Q: What surface of the target does the binder cover?

A: The binder, a nanobody, lies across the strands, adjoining loops and part of a helix of a DUF493 domain-containing protein from Xanthomonadales. All structures and outcomes here are computed, not measured.

Q: Both chains are numbered sequentially, without an antibody scheme.

Target: MSAETGTDGESAQGLVFPSNHVLIAMGPADDEFRAGLLAALEQAGARRTEAAIDHRYSRTGRYQSVHVEVYVESREELEALYAVIKAHPGVVYRL

Starting binder: EVQLVESGGGLVQAGGSLRLSCVASGIRISTNFLAWYRQPPGNERDWVATILGEQIDYADSVKGRFTVSRDNAKNTLYLQMNSLEPEDTATYYCWDIMEEIWGQGTLVTVSS

Predicted starting complex, target first:
Amino acid sequence: MSAETGTDGESAQGLVFPSNHVLIAMGPADDEFRAGLLAALEQAGARRTEAAIDHRYSRTGRYQSVHVEVYVESREELEALYAVIKAHPGVVYRL
Amino acid sequence: EVQLVESGGGLVQAGGSLRLSCVASGIRISTNFLAWYRQPPGNERDWVATILGEQIDYADSVKGRFTVSRDNAKNTLYLQMNSLEPEDTATYYCWDIMEEIWGQGTLVTVSS
Repeated sequence: MSAETGTDGESAQGLVFPSNHVLIAMGPADDEFRAGLLAALEQAGARRTEAAIDHRYSRTGRYQSVHVEVYVESREELEALYAVIKAHPGVVYRL
Repeated sequence: EVQLVESGGGLVQAGGSLRLSCVASGIRISTNFLAWYRQPPGNERDWVATILGEQIDYADSVKGRFTVSRDNAKNTLYLQMNSLEPEDTATYYCWDIMEEIWGQGTLVTVSS
């Protein structure tokens, strides 16, 4: 039953709720960005799973992507967390 | 080695539809920052859409007509293009922002 993950149309089509979901944010390659993002998500009520927080640096080291798995019960909850990410200082959404 | 390979371009009449594919290797499409760009003939590359995780953003000129999706099992990013206009004529590129690589591009020609 894998048809519920990212198979149709725009983002989030095919998502099943409740579910675990990996939030991904890109921004400056420093520890303060990562820590601030996590704090903002906690303030917004994000329910992190037991998965370790992961991050990766861009090829030249200018950016990092931060990967945080959360448990969400609805599309509205997921979209609210993405709004927190998009509003967070330093987050880039395109280059 | 990271590679991005676009396909699905071709000739289509105005009002028609095409679906482009970007097949990735060496990265996981589900966790990378990916974008579609296009280069109209004689012009610079223009941003079309970006996907990061479940977040997608579109250029105003394509919003409502173009849809980005992916198939994680096939490690493939898609661009569904509906209601095509002659101004959509371009070479379409997949871009991985974190790896800083482009695909080779696929040509879309929209005839009036």

True or false: changing binder Thr31 to Asn and Glu54 to Gly weakens predicted binding.

A: False; it barely shifts, so neither is kept. In CDR2, Glu54 rests against target Leu15 and His21. Glycine trades that for a backbone hydrogen bond with target Gly6, perhaps an even exchange. Position 31 hardly participates.

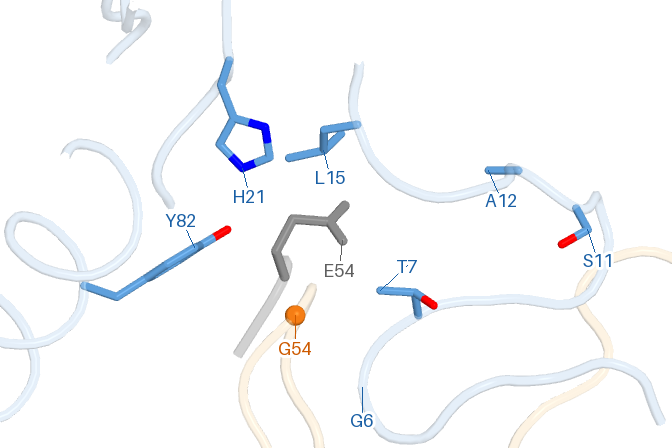
Glu54 to Gly near target Gly6, Leu15 and His21, with the old side chain gray, the new orange and target residues blue. Here and below, any dashes link polar atoms that lie close in one sampled model; the text goes by what most predictions agree on, which may be fewer bonds.

Q: What is the predicted effect of Asn32 to Asp with Asp57 to Lys?

A: Positive, and this becomes the working design. In CDR1, the previously idle position 32 gains a salt bridge to target Arg56, a plausible benefit. Lys57 keeps the contact with target Tyr93, though it brings a like charge near target Lys86.

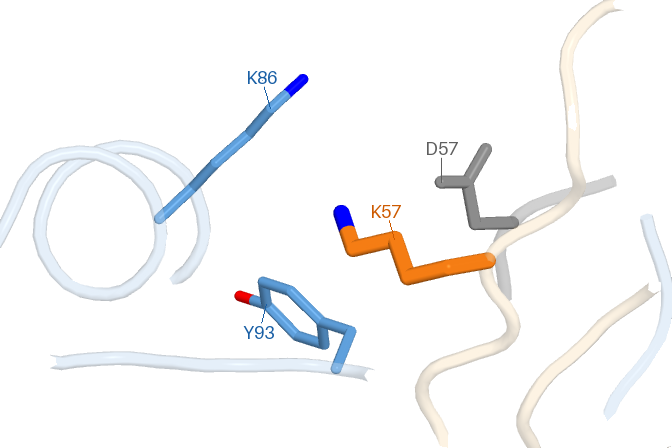
Asp57 to Lys beside target Lys86 and Tyr93.

Q: How do Asp32 to Asn and Lys57 to Gln affect the modelled bound state?

A: It is essentially unaltered, and the working design stands. The salt bridge to target Arg56 goes, but so does the like-charge pairing with target Lys86. These may cancel, or the earlier gain may owe something to removing Asp57.

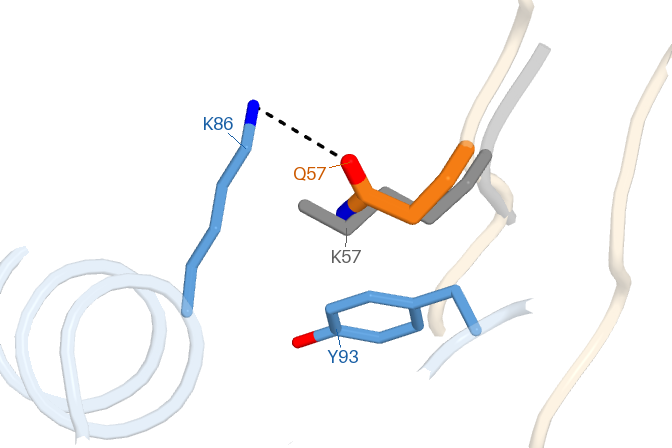
Lys57 to Gln beside target Lys86 and Tyr93.

Q: Is predicted binding diminished by Ile56 to Thr?

A: No; it is enhanced, and Thr56 is carried forward. Isoleucine has no stable partner here, while threonine just brushes target Asp8, Gly9 and Glu10. A small polar group may suit that acidic stretch, but the pose moves and such faint contacts explain little.

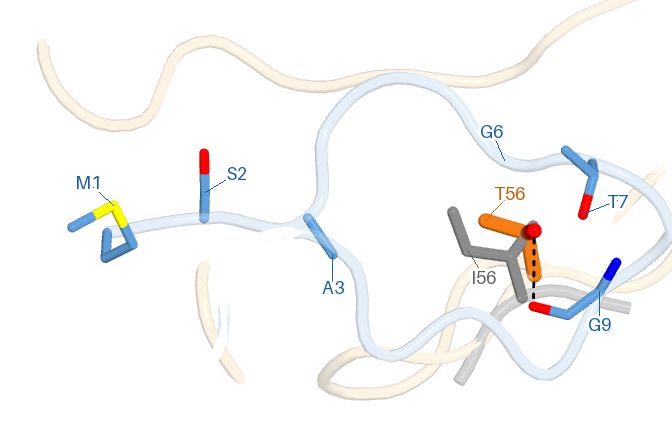
Ile56 to Thr near target Gly6, Thr7 and Gly9.

Q: True or false: Tyr58 to Ile with Glu99 to Pro weakens computed binding.

A: False; it hardly moves, and neither is adopted. Position 58 loses touch with target Thr7. In CDR3, proline preserves the hydrogen bond to target Arg59, which uses the binder's backbone and needs no particular side chain.

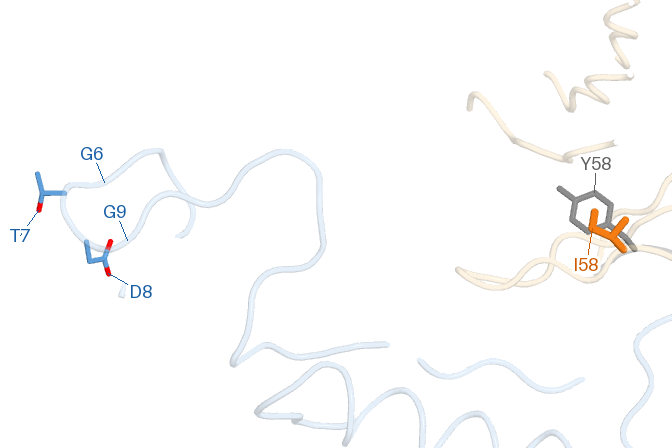
Tyr58 to Ile near target Thr7 and Asp8.

Q: What is the predicted effect of Glu54 to Gly alone?

A: Negative, so Glu54 stays. Its contact with target Leu15 disappears, and this time glycine finds no backbone partner, which may leave the loss uncompensated. Binder Ile97 also loses target Leu95.

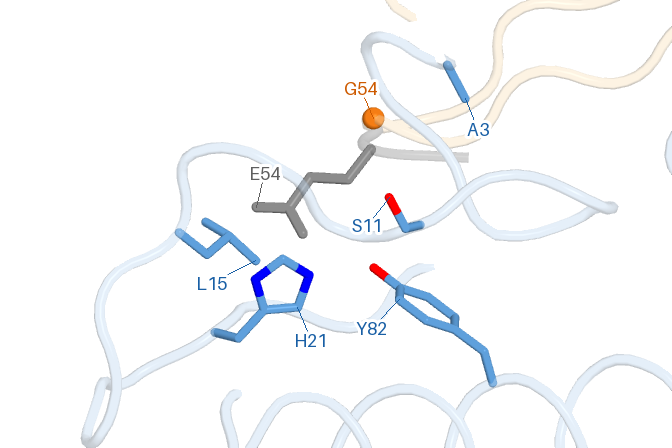
Glu54 to Gly near target Leu15 and His21.

Q: How would you characterise the modelled bound state after Phe33 to Tyr and Glu99 to Ser?

A: Destabilised, so both are dropped. Tyrosine retains target Met26 and adds a hydrogen bond to the backbone of target Tyr93, while serine keeps the bond to target Arg59. Binder Ile97 loses target Leu95, but the contacts offer no clear explanation.

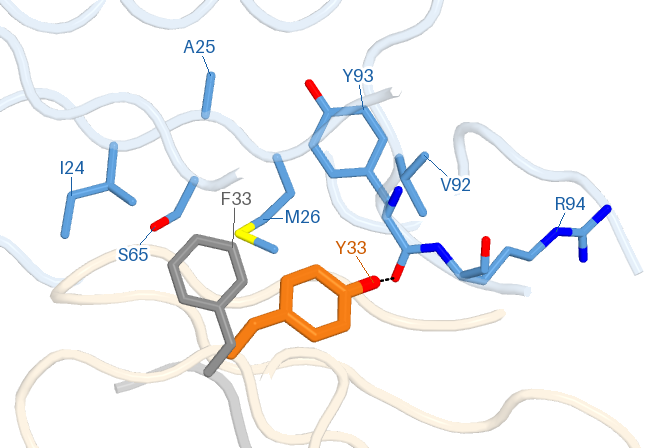
Phe33 to Tyr beside target Met26 and Tyr93.

Q: Is predicted binding diminished by Glu99 to Met with Glu100 to Ser?

A: Yes, severely, and the candidate is discarded. It has no reliable placement on the target. In the working design, Glu100 hydrogen-bonds to target Ser58 and Thr60, which shorter serine may fail to reach. Since position 99 tolerates proline, Glu100 is the likelier loss, though losing both negative charges could matter.

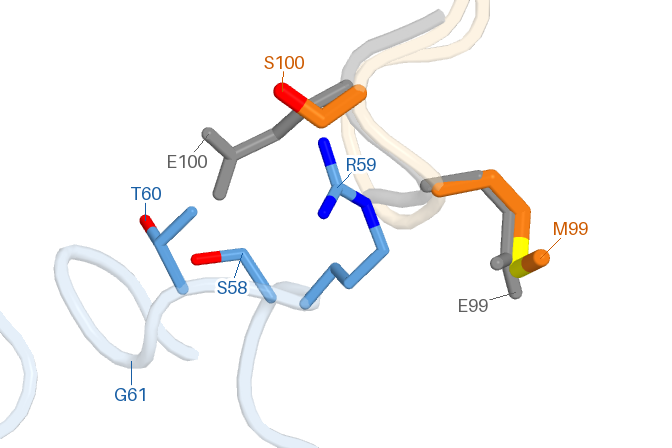
Glu99 to Met and Glu100 to Ser, overlaid on the earlier pose near target Ser58, Arg59 and Thr60.

Q: True or false: Phe33 to Trp with Tyr58 to Glu weakens predicted binding.

A: True, greatly; neither is kept. Tryptophan extends from target Met26 to Val92, Tyr93 and Arg94, while Glu58 loses target Thr7. That loss is tolerated with Ile58, so ring bulk or the added charge may be responsible.

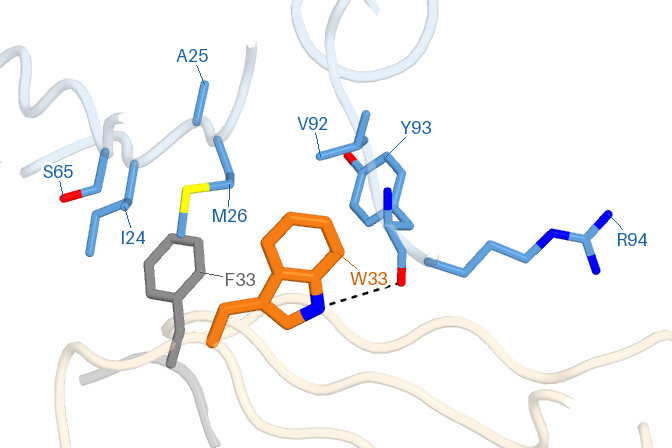
Phe33 to Trp among target Met26, Val92, Tyr93 and Arg94.

Q: What is the computed effect of Phe33 to Pro with Leu52 to Ile?

A: Positive, and both enter the working design. Proline keeps target Met26 and adds Ser65. Ile52 reaches target Ile24 and Met26 as well as Tyr93, and binder Gln55 gains hydrogen bonds to Tyr93 and the Ile24 backbone. Compact nonpolar residues may fit these strands more closely, though neither change is isolated.

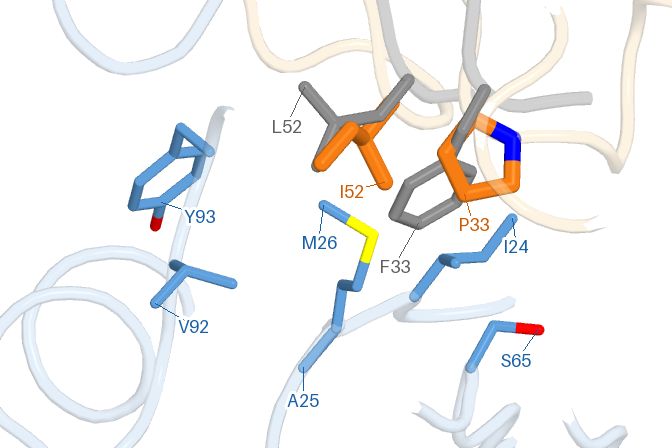
Phe33 to Pro and Leu52 to Ile near target Ile24, Met26, Ser65 and Tyr93.

Q: How do Ser30 to Gly and Thr50 to Pro affect the predicted bound state?

A: It is strongly destabilised, so both are dropped. Ser30 only grazes target Ile24, but Thr50 in CDR2 hydrogen-bonds to the backbone of target Tyr93. Proline stays against Tyr93 with no hydroxyl to make that bond, a likely cost.

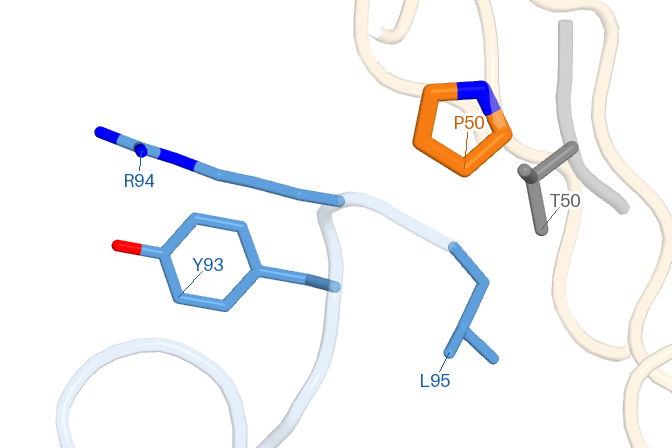
Thr50 to Pro beside target Tyr93 and Arg94.

Q: Is modelled binding diminished by Glu54 to Gly with Gln55 to Ile?

A: No; it is enhanced, and both are carried forward. Ile55 gives up glutamine's hydrogen bonds but nestles among target Tyr82, Ile85, Lys86 and Tyr93, a setting suited to a nonpolar group. Gly54 swaps a backbone bond with target Ser11 for one with Thr7. Glycine alone is unfavourable earlier, so Ile55 probably drives the gain.

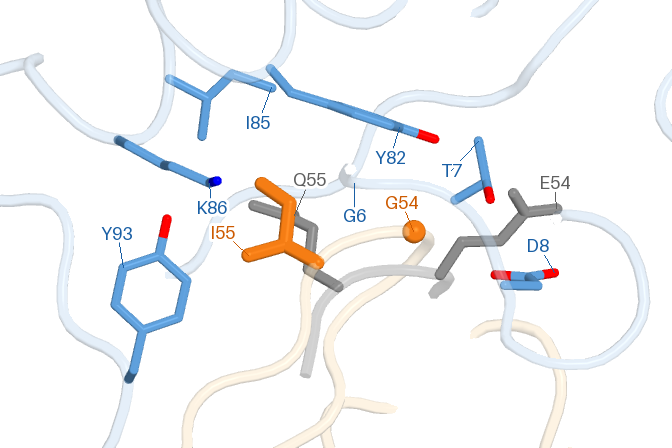
Glu54 to Gly and Gln55 to Ile near target Thr7, Tyr82, Ile85, Lys86 and Tyr93.

Q: True or false: Lys57 to Arg weakens predicted binding.

A: False; it stays about level, and Lys57 remains. Both long, positive side chains lie against target Tyr93, and arginine finds no new partner.

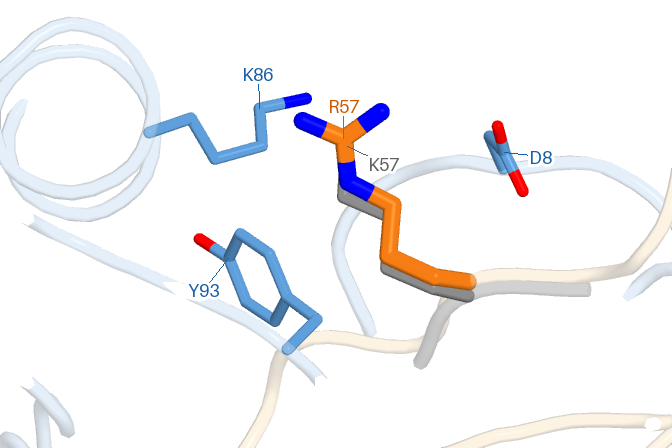
Lys57 to Arg beside target Lys86 and Tyr93.

Q: What is the predicted effect of Thr50 to Met with Ile55 to Trp?

A: Strongly negative; neither is kept. Methionine, like proline, forfeits the hydrogen bond to target Tyr93. Tryptophan loses target Ile85, perhaps being too large to settle against the helix, and binder Ile52 parts from target Met26 and Tyr93.

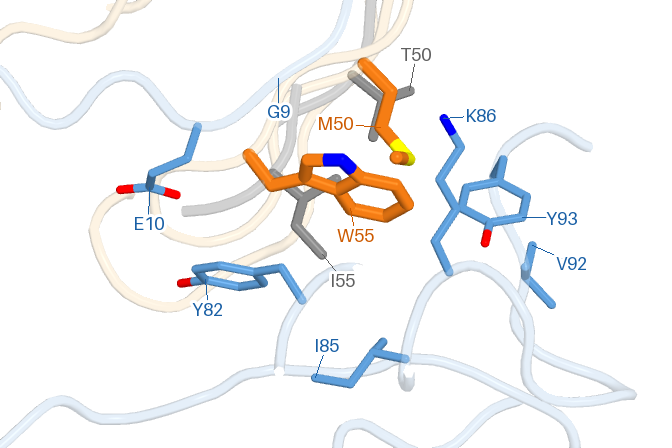
Thr50 to Met and Ile55 to Trp near target Tyr82, Ile85, Lys86 and Tyr93.

Q: How does the computed bound state respond to Ile55 to Trp with Lys57 to Ile?

A: It is destabilised, and the working design stands. Ile57 maintains contact with target Tyr93, while Trp55 loses both Tyr93 and Ile85. The milder setback with Thr50 intact suggests that both positions 50 and 55 matter.

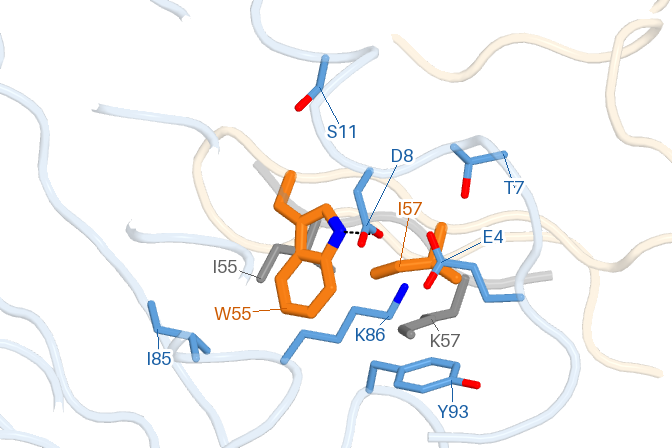
Ile55 to Trp and Lys57 to Ile near target Ile85, Lys86 and Tyr93.

Q: Is predicted binding diminished by Ser30 to Tyr with Gly54 to Ile?

A: No, it is about the same, and neither is adopted. Tyr30 remains peripheral. Ile54 gains target Glu10, Ser11, Leu78 and Tyr82, but binder Ile55 loses target Ile85 and Glu100 loses a hydrogen bond to target Thr60, possibly offsetting the gain.

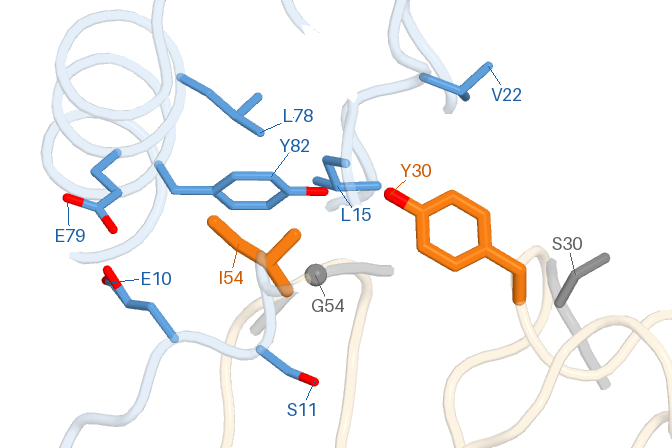
Ser30 to Tyr and Gly54 to Ile near target Val22, Glu10, Leu78 and Tyr82.

Q: True or false: Thr31 to Ile with Ile97 to Met weakens predicted binding.

A: False; it strengthens, and both are kept. Position 31 only skims target Ile24 and His67 either way. In CDR3, the longer, flexible Met97 retains target Met26 and Leu95 while adding Tyr93 and Arg94, making it the likelier contributor.

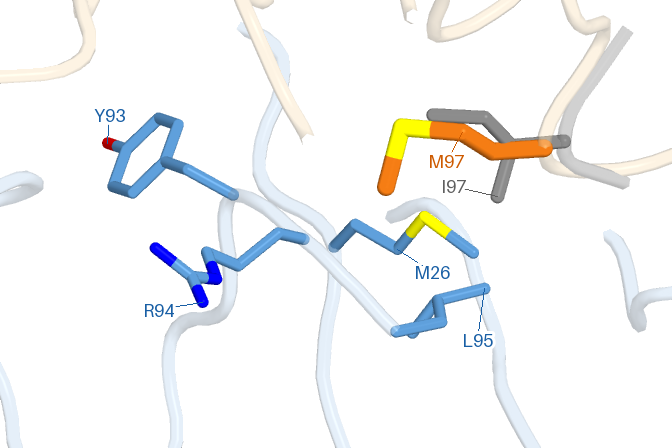
Ile97 to Met among target Met26, Tyr93, Arg94 and Leu95.

Q: Which design comes out best overall?

A: That last candidate, with a confidently modelled interface and predicted binding far better than the start. It carries Ile31, Asp32, Pro33, Ile52, Gly54, Ile55, Thr56, Lys57 and Met97.

Final binder: EVQLVESGGGLVQAGGSLRLSCVASGIRISIDPLAWYRQPPGNERDWVATIIGGITKYADSVKGRFTVSRDNAKNTLYLQMNSLEPEDTATYYCWDMMEEIWGQGTLVTVSS

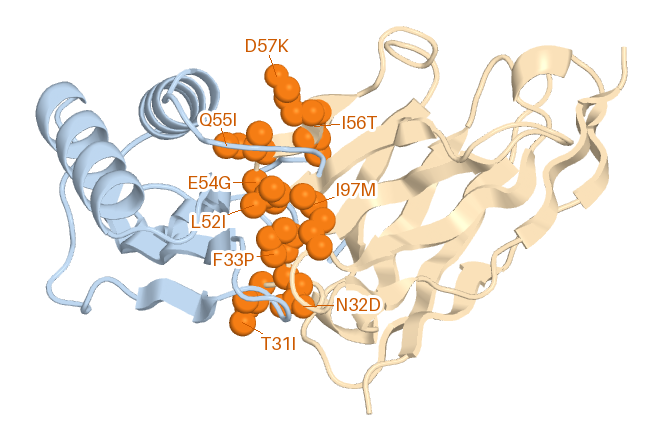
The final complex, with the target pale blue, the binder pale orange and side chains that differ from the start as orange spheres.

Q: What does this target want from a binder?

A: The predictions favour nonpolar coverage of target Met26 and Tyr93, shared among compact Pro33, branched Ile52 and flexible Met97, with Ile55 against the helix at Tyr82, Ile85 and Lys86. Binder Trp47 rests on target Arg94, and Met98 spans target Met26 and the stretch around Arg59, though neither is varied.

They also favour specific polar partners: the Thr50 hydroxyl for the target's Tyr93 backbone, Glu100 for target Thr60, and acidic Asp32 and Glu99 near target Arg56, although each of those two can be replaced in some pairings. Small, polar threonine is preferred to isoleucine at 56, while 57 accepts lysine or arginine.

The predictions argue against larger rings at 33, tryptophan at 55, losing the hydroxyl at 50, and removing both CDR3 glutamates. Most of these lessons come from paired changes, so individual contributions remain inferences.